# Designing a minibinder against ribosomal protein bS6

A methionine, flexible and hydrophobic, lies on a strand of bS6 where several side chains of the starting binder converge. The target, small ribosomal subunit protein bS6 from the Parcubacteria group, also offers long loops and a C-terminal helix to this 87-residue minibinder.

Target sequence: MDDETKLYEIGYLLLPMLSEESVPAEMEAIRGIVEKQGGVIESAEVPKSRPLAYPISKKIANKRQEFTQAYFGFIQFKVISEVVPSIKSEIEKLDNILRMMLVETVKVVPVVRRIPTPQIDTELKPESVKDVSKESKTVEPLTSEQIDKEVEGLIAEVL

Starting binder: SKSSKKSKKKKKKAVKAVLKLFIRMLEKGELITASLNKKLIKILMKNGFTKEDFEKAGIPIVYDGDKVYIPAYNQDALLAFLKKIVQ

Predicted starting complex, target first:
């Protein structure tokens, strides 16, 4: 509705083959993209290398590679909501981004405690499903507006 | 609201379909609005997942009064968690 200044977070993963010396430059490129669009940095952390909770694949030089390690970085910033798609698009142009998560938040959230090696218990009643479900092309990418509409319809049926 | 066995099976499928949509959004880096973030948490909690489950999975929940959301800094753990649910 109203797109006044809001608080956003980006958690981003950089390719693990980057030298540690080059990692700060990647962080500064992301900060620069945000600041160029009028964003004000509230907090940022220098990316640190760590194992991933599951392998993430990315196509590099026409070869699909899987990564079990990545540099993880985090940035919070305030910006007019109208420019957020532009910020996302410009960050996605950076060659060394493995993945990013972009979230609207309502307060500055510091990095909280380290959680030990995760264990995941799923309690939903599973059906004996055959796995091997690559979601490679079953769903087209959606804008956040299309996602809101589709998710809201499904959520109403679930809730 | 009452449900038969057939209705419970339909609800489980609908929940998995919604979670698959969240997985696709997260993998594409689409903006997770505060509203969608809160709805994801609500869906998970209605289906038996607790705050402790999230913490064990490495996805801490942040509270700000009535507002609840999953922060951006454990995205791989969040995706791993969701992917196990929808298997």
């Amino acid at each position: 509705m109203d797109d006044e200044t809001k608080l956003y977070e980006i958690g981003y993963l950089l390719l693990p083959m980057l030298s540690e010396e080059s990692v700060p430059a990647e962080m500064e490129a992301i900060r620069g993209i945000v600041e160029k669009q009028g964003g004000v940095i509230e907090s940022a952390e220098v990316p640190k290398s760590r194992p991933l909770a599951y392998p993430i694949s990315k196509k590099i030089a026409n070869k699909r590679q899987e990564f079990t390690q990545a540099y993880f970085g985090f940035i919070q910033f305030k910006v007019i909501s109208e420019v957020v798609p532009s910020i996302k698009s410009e960050i996605e142009k950076l060659d060394n981004i493995l993945r990013m998560m972009l979230v609207e938040t309502v307060k500055v959230v510091p990095v909280v405690r380290r959680i030990p090696t995760p264990q995941i218990d799923t309690e939903l009643k599973p059906e004996s499903v055959k796995d091997v479900s690559k979601e490679s092309k079953t769903v087209e990418p959606l804008t956040s507006e299309q996602i809101d509409k589709e998710v809201e319809g499904l959520i109403a049926e679930v809730l | 609201s009452k449900s038969s066995k057939k209705s419970k099976k339909k609800k489980k499928k609908a929940v998995k379909a919604v979670l698959k949509l969240f997985i696709r959004m997260l993998e594409k880096g689409e903006l997770i609005t505060a509203s969608l973030n809160k709805k994801l948490i609500k869906i998970l909690m209605k289906n038996g997942f607790t705050k402790e489950d999230f913490e064990k999975a490495g996805i801490p929940i942040v509270y700000d009064g009535d507002k609840v959301y999953i922060p951006a800094y454990n995205q791989d753990a969040l995706l791993a968690f969701l992917k196990k649910i929808v298997q």

All structures here are computed, and every verdict on binding is a prediction from the modeled interface, not a measurement. Each variant mutates the binder and is compared with the working design, the best one so far.

Variant 1. The first mutations are p.Val18Ile and p.Lys67Leu. Val18 in helix 1 rests on target Leu154, and Lys67 in strand 2 on target Val106. The variant underperforms in silico by a wide margin, and the model cannot place it reliably. Extra bulk at 18 or lost charge at 67 could be responsible.

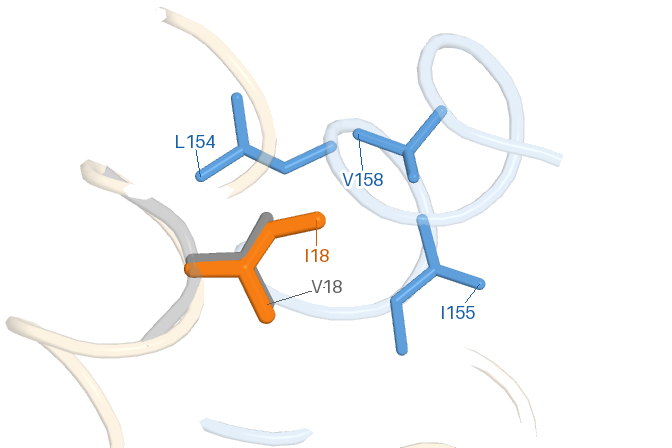
The p.Val18Ile site overlaid on the earlier pose, with the old side chain gray, the new one orange, and target Leu154, Ile155 and Val158 blue. Each close-up shows one of several predicted models, with close polar atoms joined by dashes; some don't hold up in repeat predictions, and the text doesn't count them.

Variant 2. With p.Phe81Glu, helix 4 changes at a residue that has no consistent target contact. This underperforms heavily in silico, leaving no trustworthy pose. The ring may support the binder's own hydrophobic packing, where a charge would be costly.

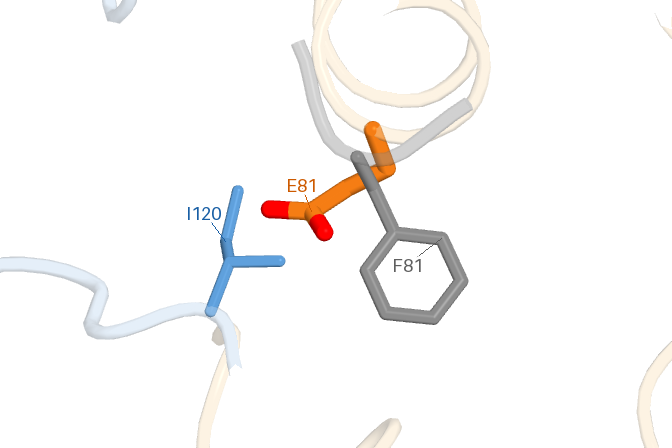
The p.Phe81Glu site overlaid on the earlier pose, with target Ile120.

Variant 3. Helix 1 takes p.Phe22Asp and p.Leu26Asn. Phe22 grazes target Val151, while Leu26 lies against target Met101. In silico, the pair underperforms severely, and its placement is uncertain. Making both residues polar probably erodes the helix's hydrophobic face.

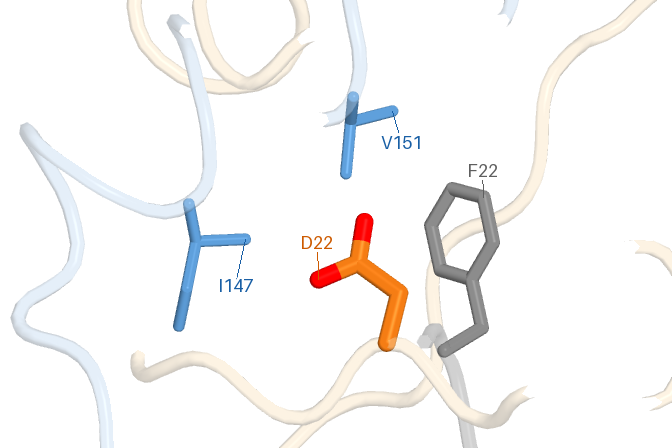
The p.Phe22Asp site overlaid on the earlier pose, with target Ile147 and Val151.

Variant 4. Next come p.Lys13Arg and p.Leu36Lys. Lys13 in helix 1 has no regular partner, and Leu36 in helix 2 meets target Asp148 and Val151. The variant outperforms the start in silico and becomes the working design. Neither new side chain holds a steady contact, but the pose shifts, bringing binder Lys12, Val15 and Lys16 onto target Leu124. Lysine may suit the acidic surroundings of position 36, though neither mutation is tested alone.

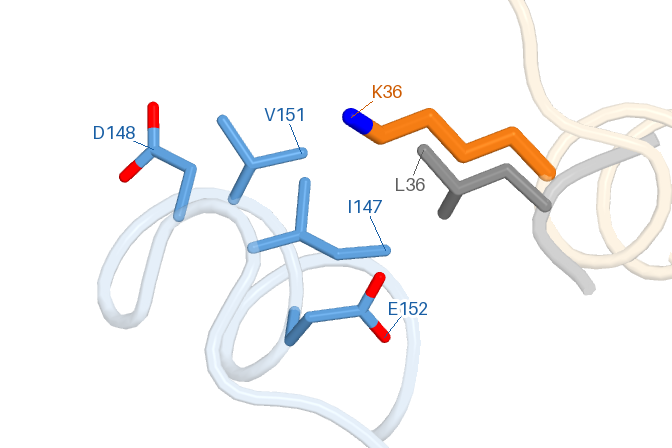
The p.Leu36Lys site with target Ile147, Asp148, Val151 and Glu152.

Variant 5. In p.Asn37Gln, a helix 2 residue with no stable target contact grows by one methylene. It outperforms the working design in silico and is carried forward. Gln37 packs on target Val103 and hydrogen-bonds to the backbone of Glu104, so the extra reach likely explains the gain. Binder Leu26 and Ala72 also regain contact with target Met101, lost in the previous step.

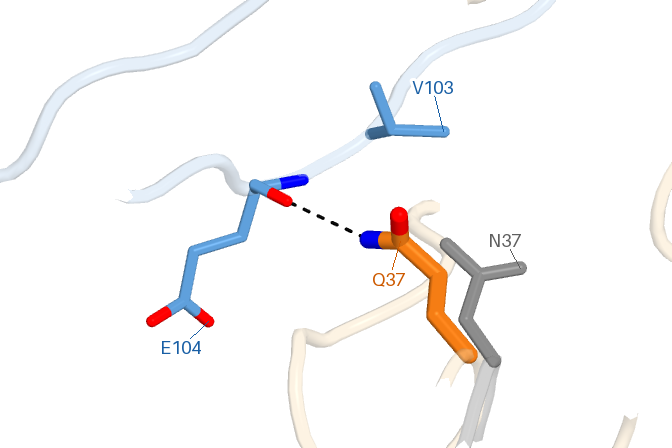
The p.Asn37Gln site with target Val103 and Glu104.

Variant 6. The mutation p.Ile70Leu reshapes a loop residue that leans on target Met101. In silico, it roughly matches the working design and is not kept. The pose moves, but leucine still reaches Met101, suggesting that either hydrophobic shape fits.

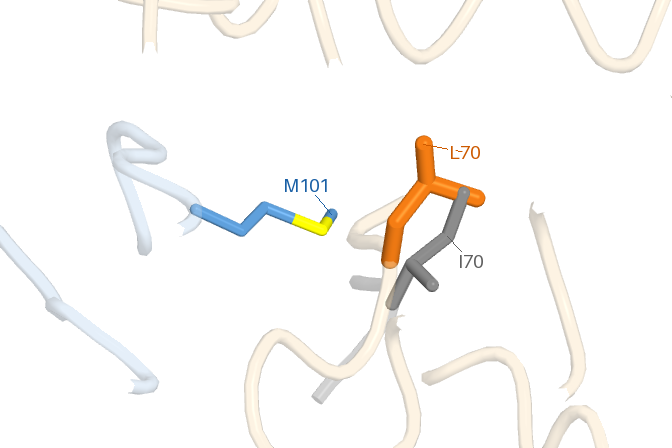
The p.Ile70Leu site with target Met101.

Variant 7. Another loop takes p.Ile32Val. Ile32 pairs its backbone with target Leu102 and Glu104 and packs on Val103. Performance in silico is about level, so isoleucine stays. Valine preserves these contacts, probably because main-chain hydrogen bonds do not need the missing carbon.

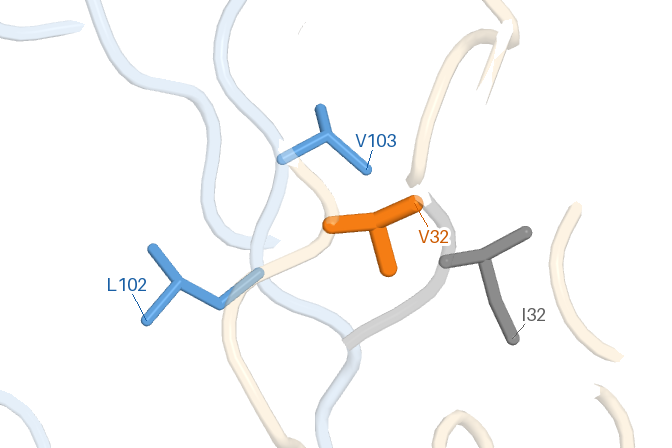
The p.Ile32Val site with target Leu102 and Val103.

Variant 8. Near the start of helix 1, p.Ser4Phe replaces a residue with no lasting target contact. The variant effectively ties in silico and is set aside. Phenylalanine finds no steady partner either, so its added surface apparently goes unused.

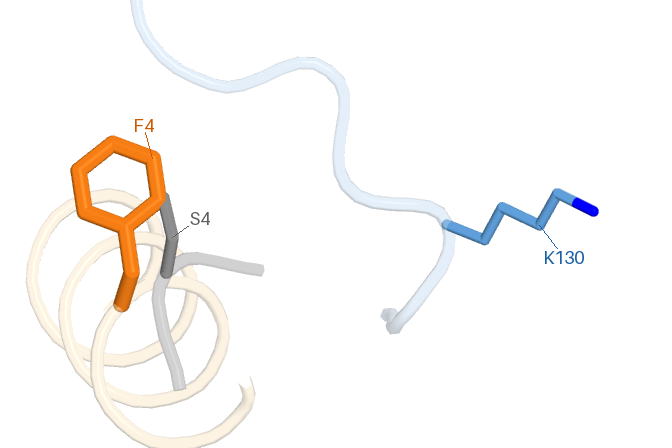
The p.Ser4Phe site with target Lys130.

Variant 9. Here p.Lys42Val joins p.Asp76Met. Lys42 in helix 2 only brushes target Leu159. Asp76 in helix 4 forms a salt bridge with target Arg50, hydrogen-bonds to the Ala53 backbone and packs on Leu52, Ala53 and Phe72. The result underperforms sharply in silico. In a shifted pose, Met76 lies on target Leu13 and Met101, and Val42 skims Val151. Losing aspartate's polar anchoring is the likelier cause, though it is not isolated.

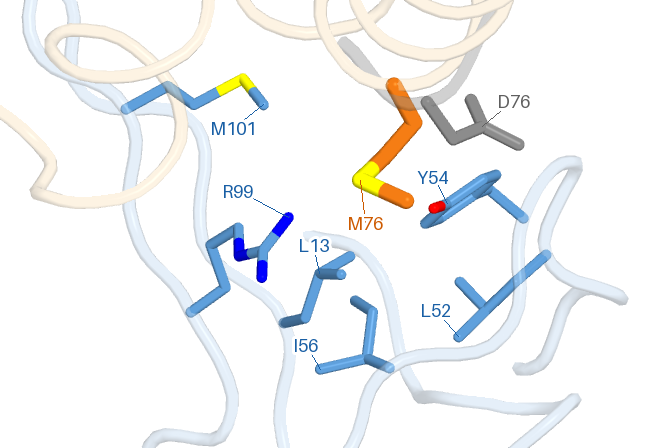
The p.Asp76Met site, old binder overlaid on the new pose, with target Leu13, Leu52, Tyr54 and Met101.

Variant 10. With p.Ile70Ser, the loop residue against target Met101 becomes small and polar. It underperforms drastically in silico, and no dependable pose emerges. Since leucine is tolerated, the position seems to need hydrophobic bulk more than an exact shape.

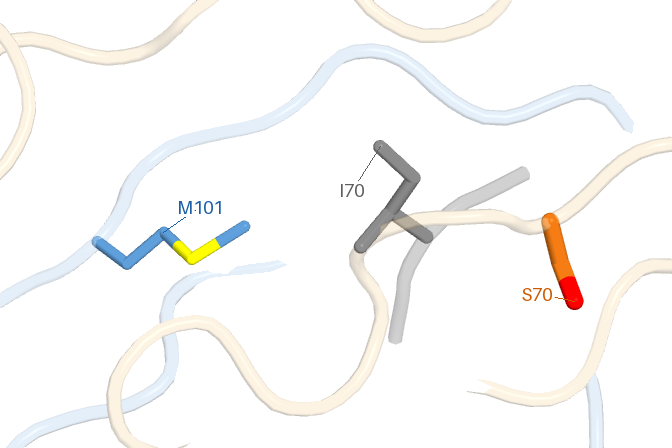
The p.Ile70Ser site overlaid on the earlier pose, with target Met101.

Variant 11. This variant combines p.Lys56Asn and p.Gln75Phe. Lys56 in helix 3 hydrogen-bonds through its backbone to target Thr117. Gln75 in helix 4 bonds to the backbone of target Gly11 and touches Leu13 and Met101. Together they underperform in silico. The pose shifts and Asn56 lets go, while Phe75 spreads onto target Phe72, Arg99 and Met100 but cannot bond to Gly11. Broader packing may not repay the lost hydrogen bonds.

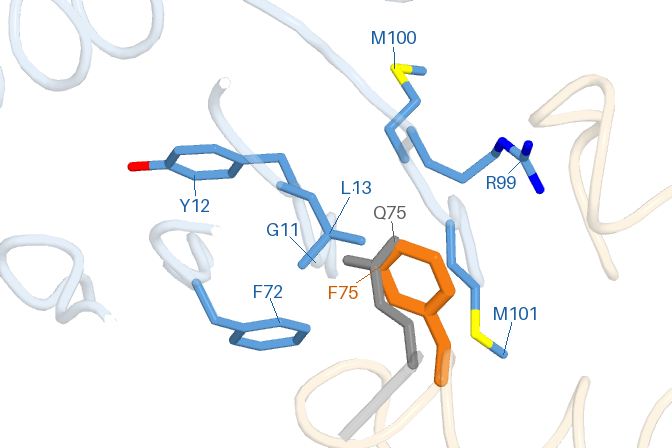
The p.Gln75Phe site with target Gly11, Leu13, Phe72, Arg99, Met100 and Met101.

Variant 12. The mutations are p.Gln37Ile and p.Glu55Asn. Gln37 engages target Val103 and Glu104, and Glu55 in helix 3 forms a salt bridge with target Arg114. In silico, this underperforms the working design. Ile37 holds no contact and neutral Asn55 hardly reaches Arg114, so either lost polar link could matter.

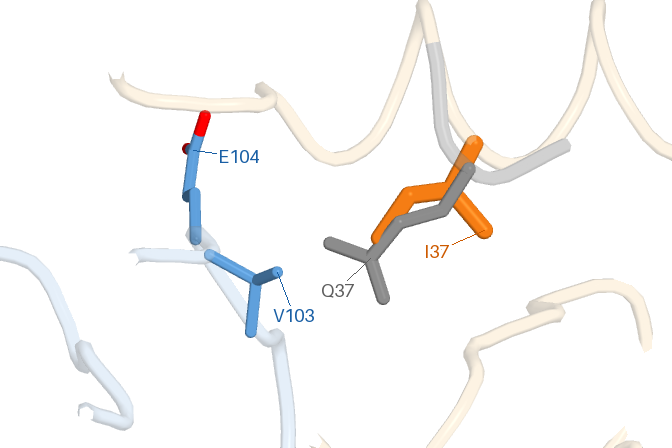
The p.Gln37Ile site with target Val103 and Glu104.

Variant 13. Now p.Gly48Ala accompanies p.Leu78Ser. Gly48, in a loop, lightly touches target Lys125, and Leu78 in helix 4 sits on target Met101. The combination underperforms greatly in silico. The binder shifts, and neither new residue keeps a contact. Serine probably leaves Met101 less covered, although replacing glycine could also strain the loop.

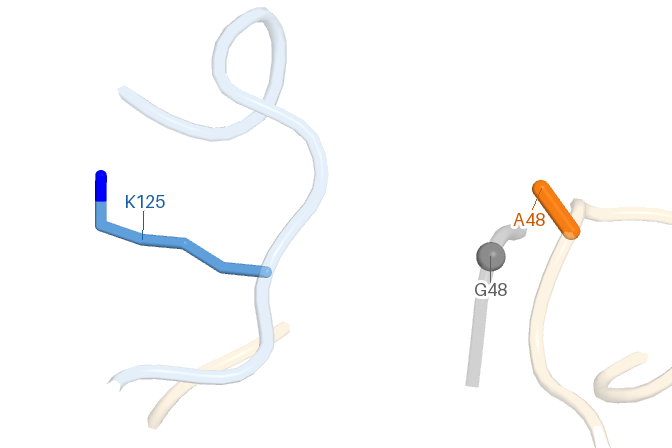
The p.Gly48Ala site with target Lys125.

Variant 14. Helix 2 receives p.Lys39Tyr and p.Ile43Trp. Lys39 forms a salt bridge with target Glu152 and packs on Ile155 and Leu159, while Ile43 meets target Val158 and Leu159. These aromatics underperform in silico. In the altered pose, Tyr39 retains only Ile155 and Trp43 has no steady partner. The lost charge pair or excess bulk may be to blame.

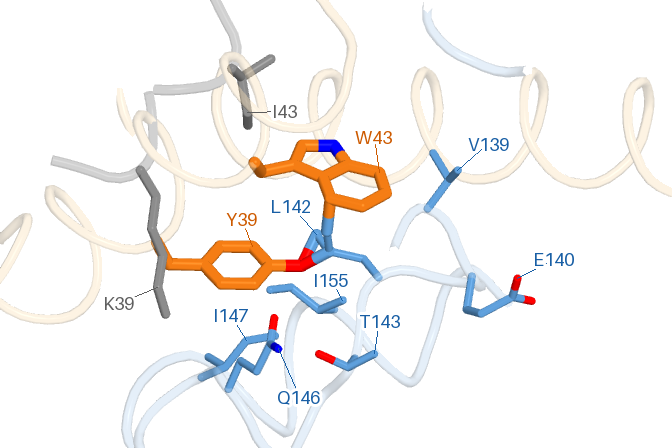
The p.Lys39Tyr and p.Ile43Trp sites with target Leu142, Gln146, Ile147 and Ile155.

Variant 15. Helix 4 takes p.Leu78Asn and p.Lys83Glu, whose original residues rest on target Met101 and Tyr54, respectively. The variant underperforms in silico. As the pose moves, Asn78 scarcely meets Met101 and Glu83 leaves Tyr54. Both polar replacements at 78 weaken that contact, hinting at a hydrophobic preference, though each comes with another mutation.

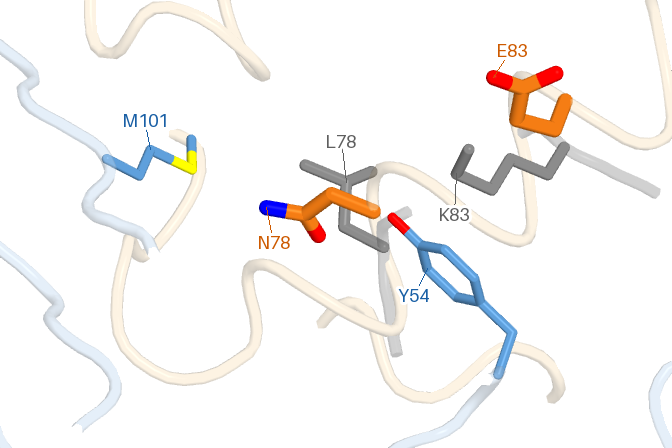
The p.Leu78Asn and p.Lys83Glu sites with target Tyr54 and Met101.

Variant 16. This pairing is p.Lys46Leu and p.Tyr73Trp. Lys46 in helix 2 hydrogen-bonds to the backbone of target Leu159. The loop residue Tyr73 packs among target Phe72, Phe74, Val111 and Arg113, and hydrogen-bonds to Arg113 and, through its backbone, Arg50. The pair underperforms in silico. Leu46 trades its bond for packing on target Val158, and Trp73 loses the Arg113 bond and both phenylalanines. Tyrosine plausibly fits this pocket better, but either change could contribute.

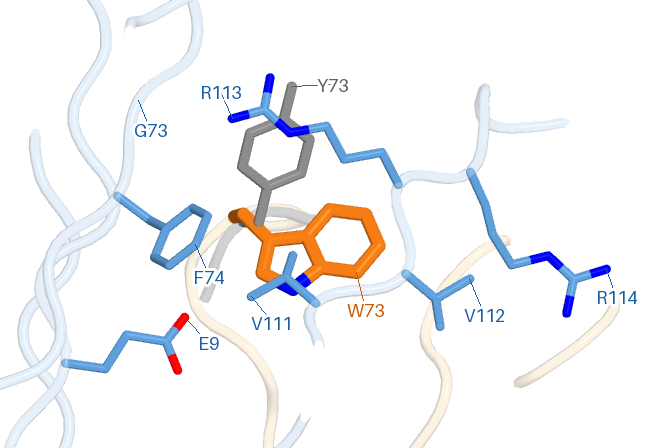
The p.Tyr73Trp site with target Phe74, Val111 and Arg113.

Variant 17. Alongside p.Ala14Thr comes p.Lys56Asn again. Ala14 in helix 1 just reaches target Val158, and Lys56 bonds to target Thr117. In silico, the variant underperforms by a large margin. The pose shifts, Thr14 meets target Leu154, Glu157 and Val158, and Asn56 loses the Thr117 bonds. Both variants carrying Asn56 lose those bonds, making it a suspect, though threonine may also crowd the helices.

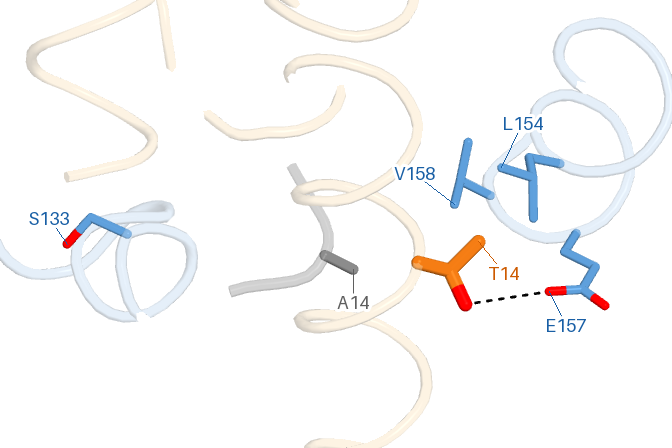
The p.Ala14Thr site with target Leu154, Glu157 and Val158.

Variant 18. In helix 4, p.Leu79Lys alters a residue lying on target Tyr54. It underperforms steeply in silico. Lys79 keeps that contact and adds a hydrogen bond, but the pose shifts, separating binder Leu26 from target Met101, Glu27 from Arg99 and Gln37 from Val103. A positive charge may sit poorly this near target Arg99.

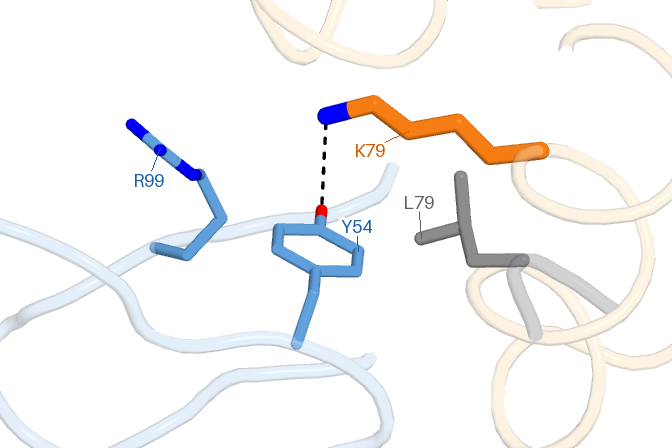
The p.Leu79Lys site with target Tyr54 and Arg99.

The best design overall is variant 5, carrying p.Lys13Arg, p.Leu36Lys and p.Asn37Gln. It far outperforms the start in silico, with a confidently predicted interface in which Lys36 forms salt bridges with target Asp148 and Glu152.

Final binder: SKSSKKSKKKKKRAVKAVLKLFIRMLEKGELITASKQKKLIKILMKNGFTKEDFEKAGIPIVYDGDKVYIPAYNQDALLAFLKKIVQ

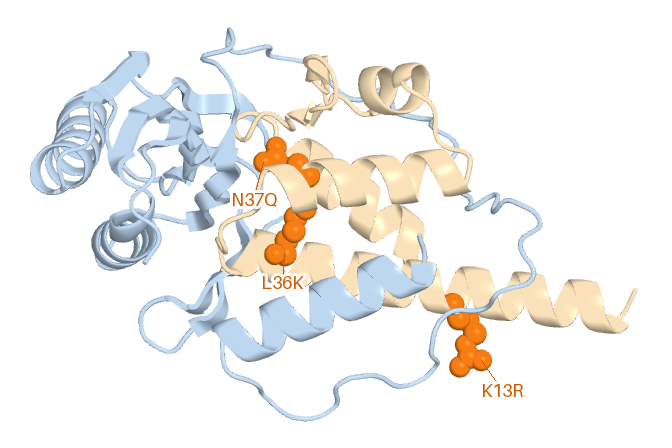
The final complex, with the target pale blue, the binder pale orange and the mutated side chains as orange spheres.

The predictions favor a binder that covers target Met101 with hydrophobic side chains: isoleucine or leucine at binder position 70, and probably leucine at 26 and 78. They also favor Leu79 against target Tyr54, and Phe81, which in the final model packs on target Ile120 and Thr122. Along the target's strand from Leu102 to Glu104, isoleucine or valine serves at binder position 32, while glutamine at 37 has the reach to bond to the backbone.

Paired mutations give less certain support to the binder's polar anchors: Asp76 at target Arg50, Glu55 at Arg114, Gln75 at Gly11, Tyr73 at Arg113, Lys56 at Thr117, and lysines at 36 and 39 facing the acidic helix. The predictions argue against making the hydrophobic positions polar or charged, and against trading these anchors for bulk, even when the new side chain touches more of the target.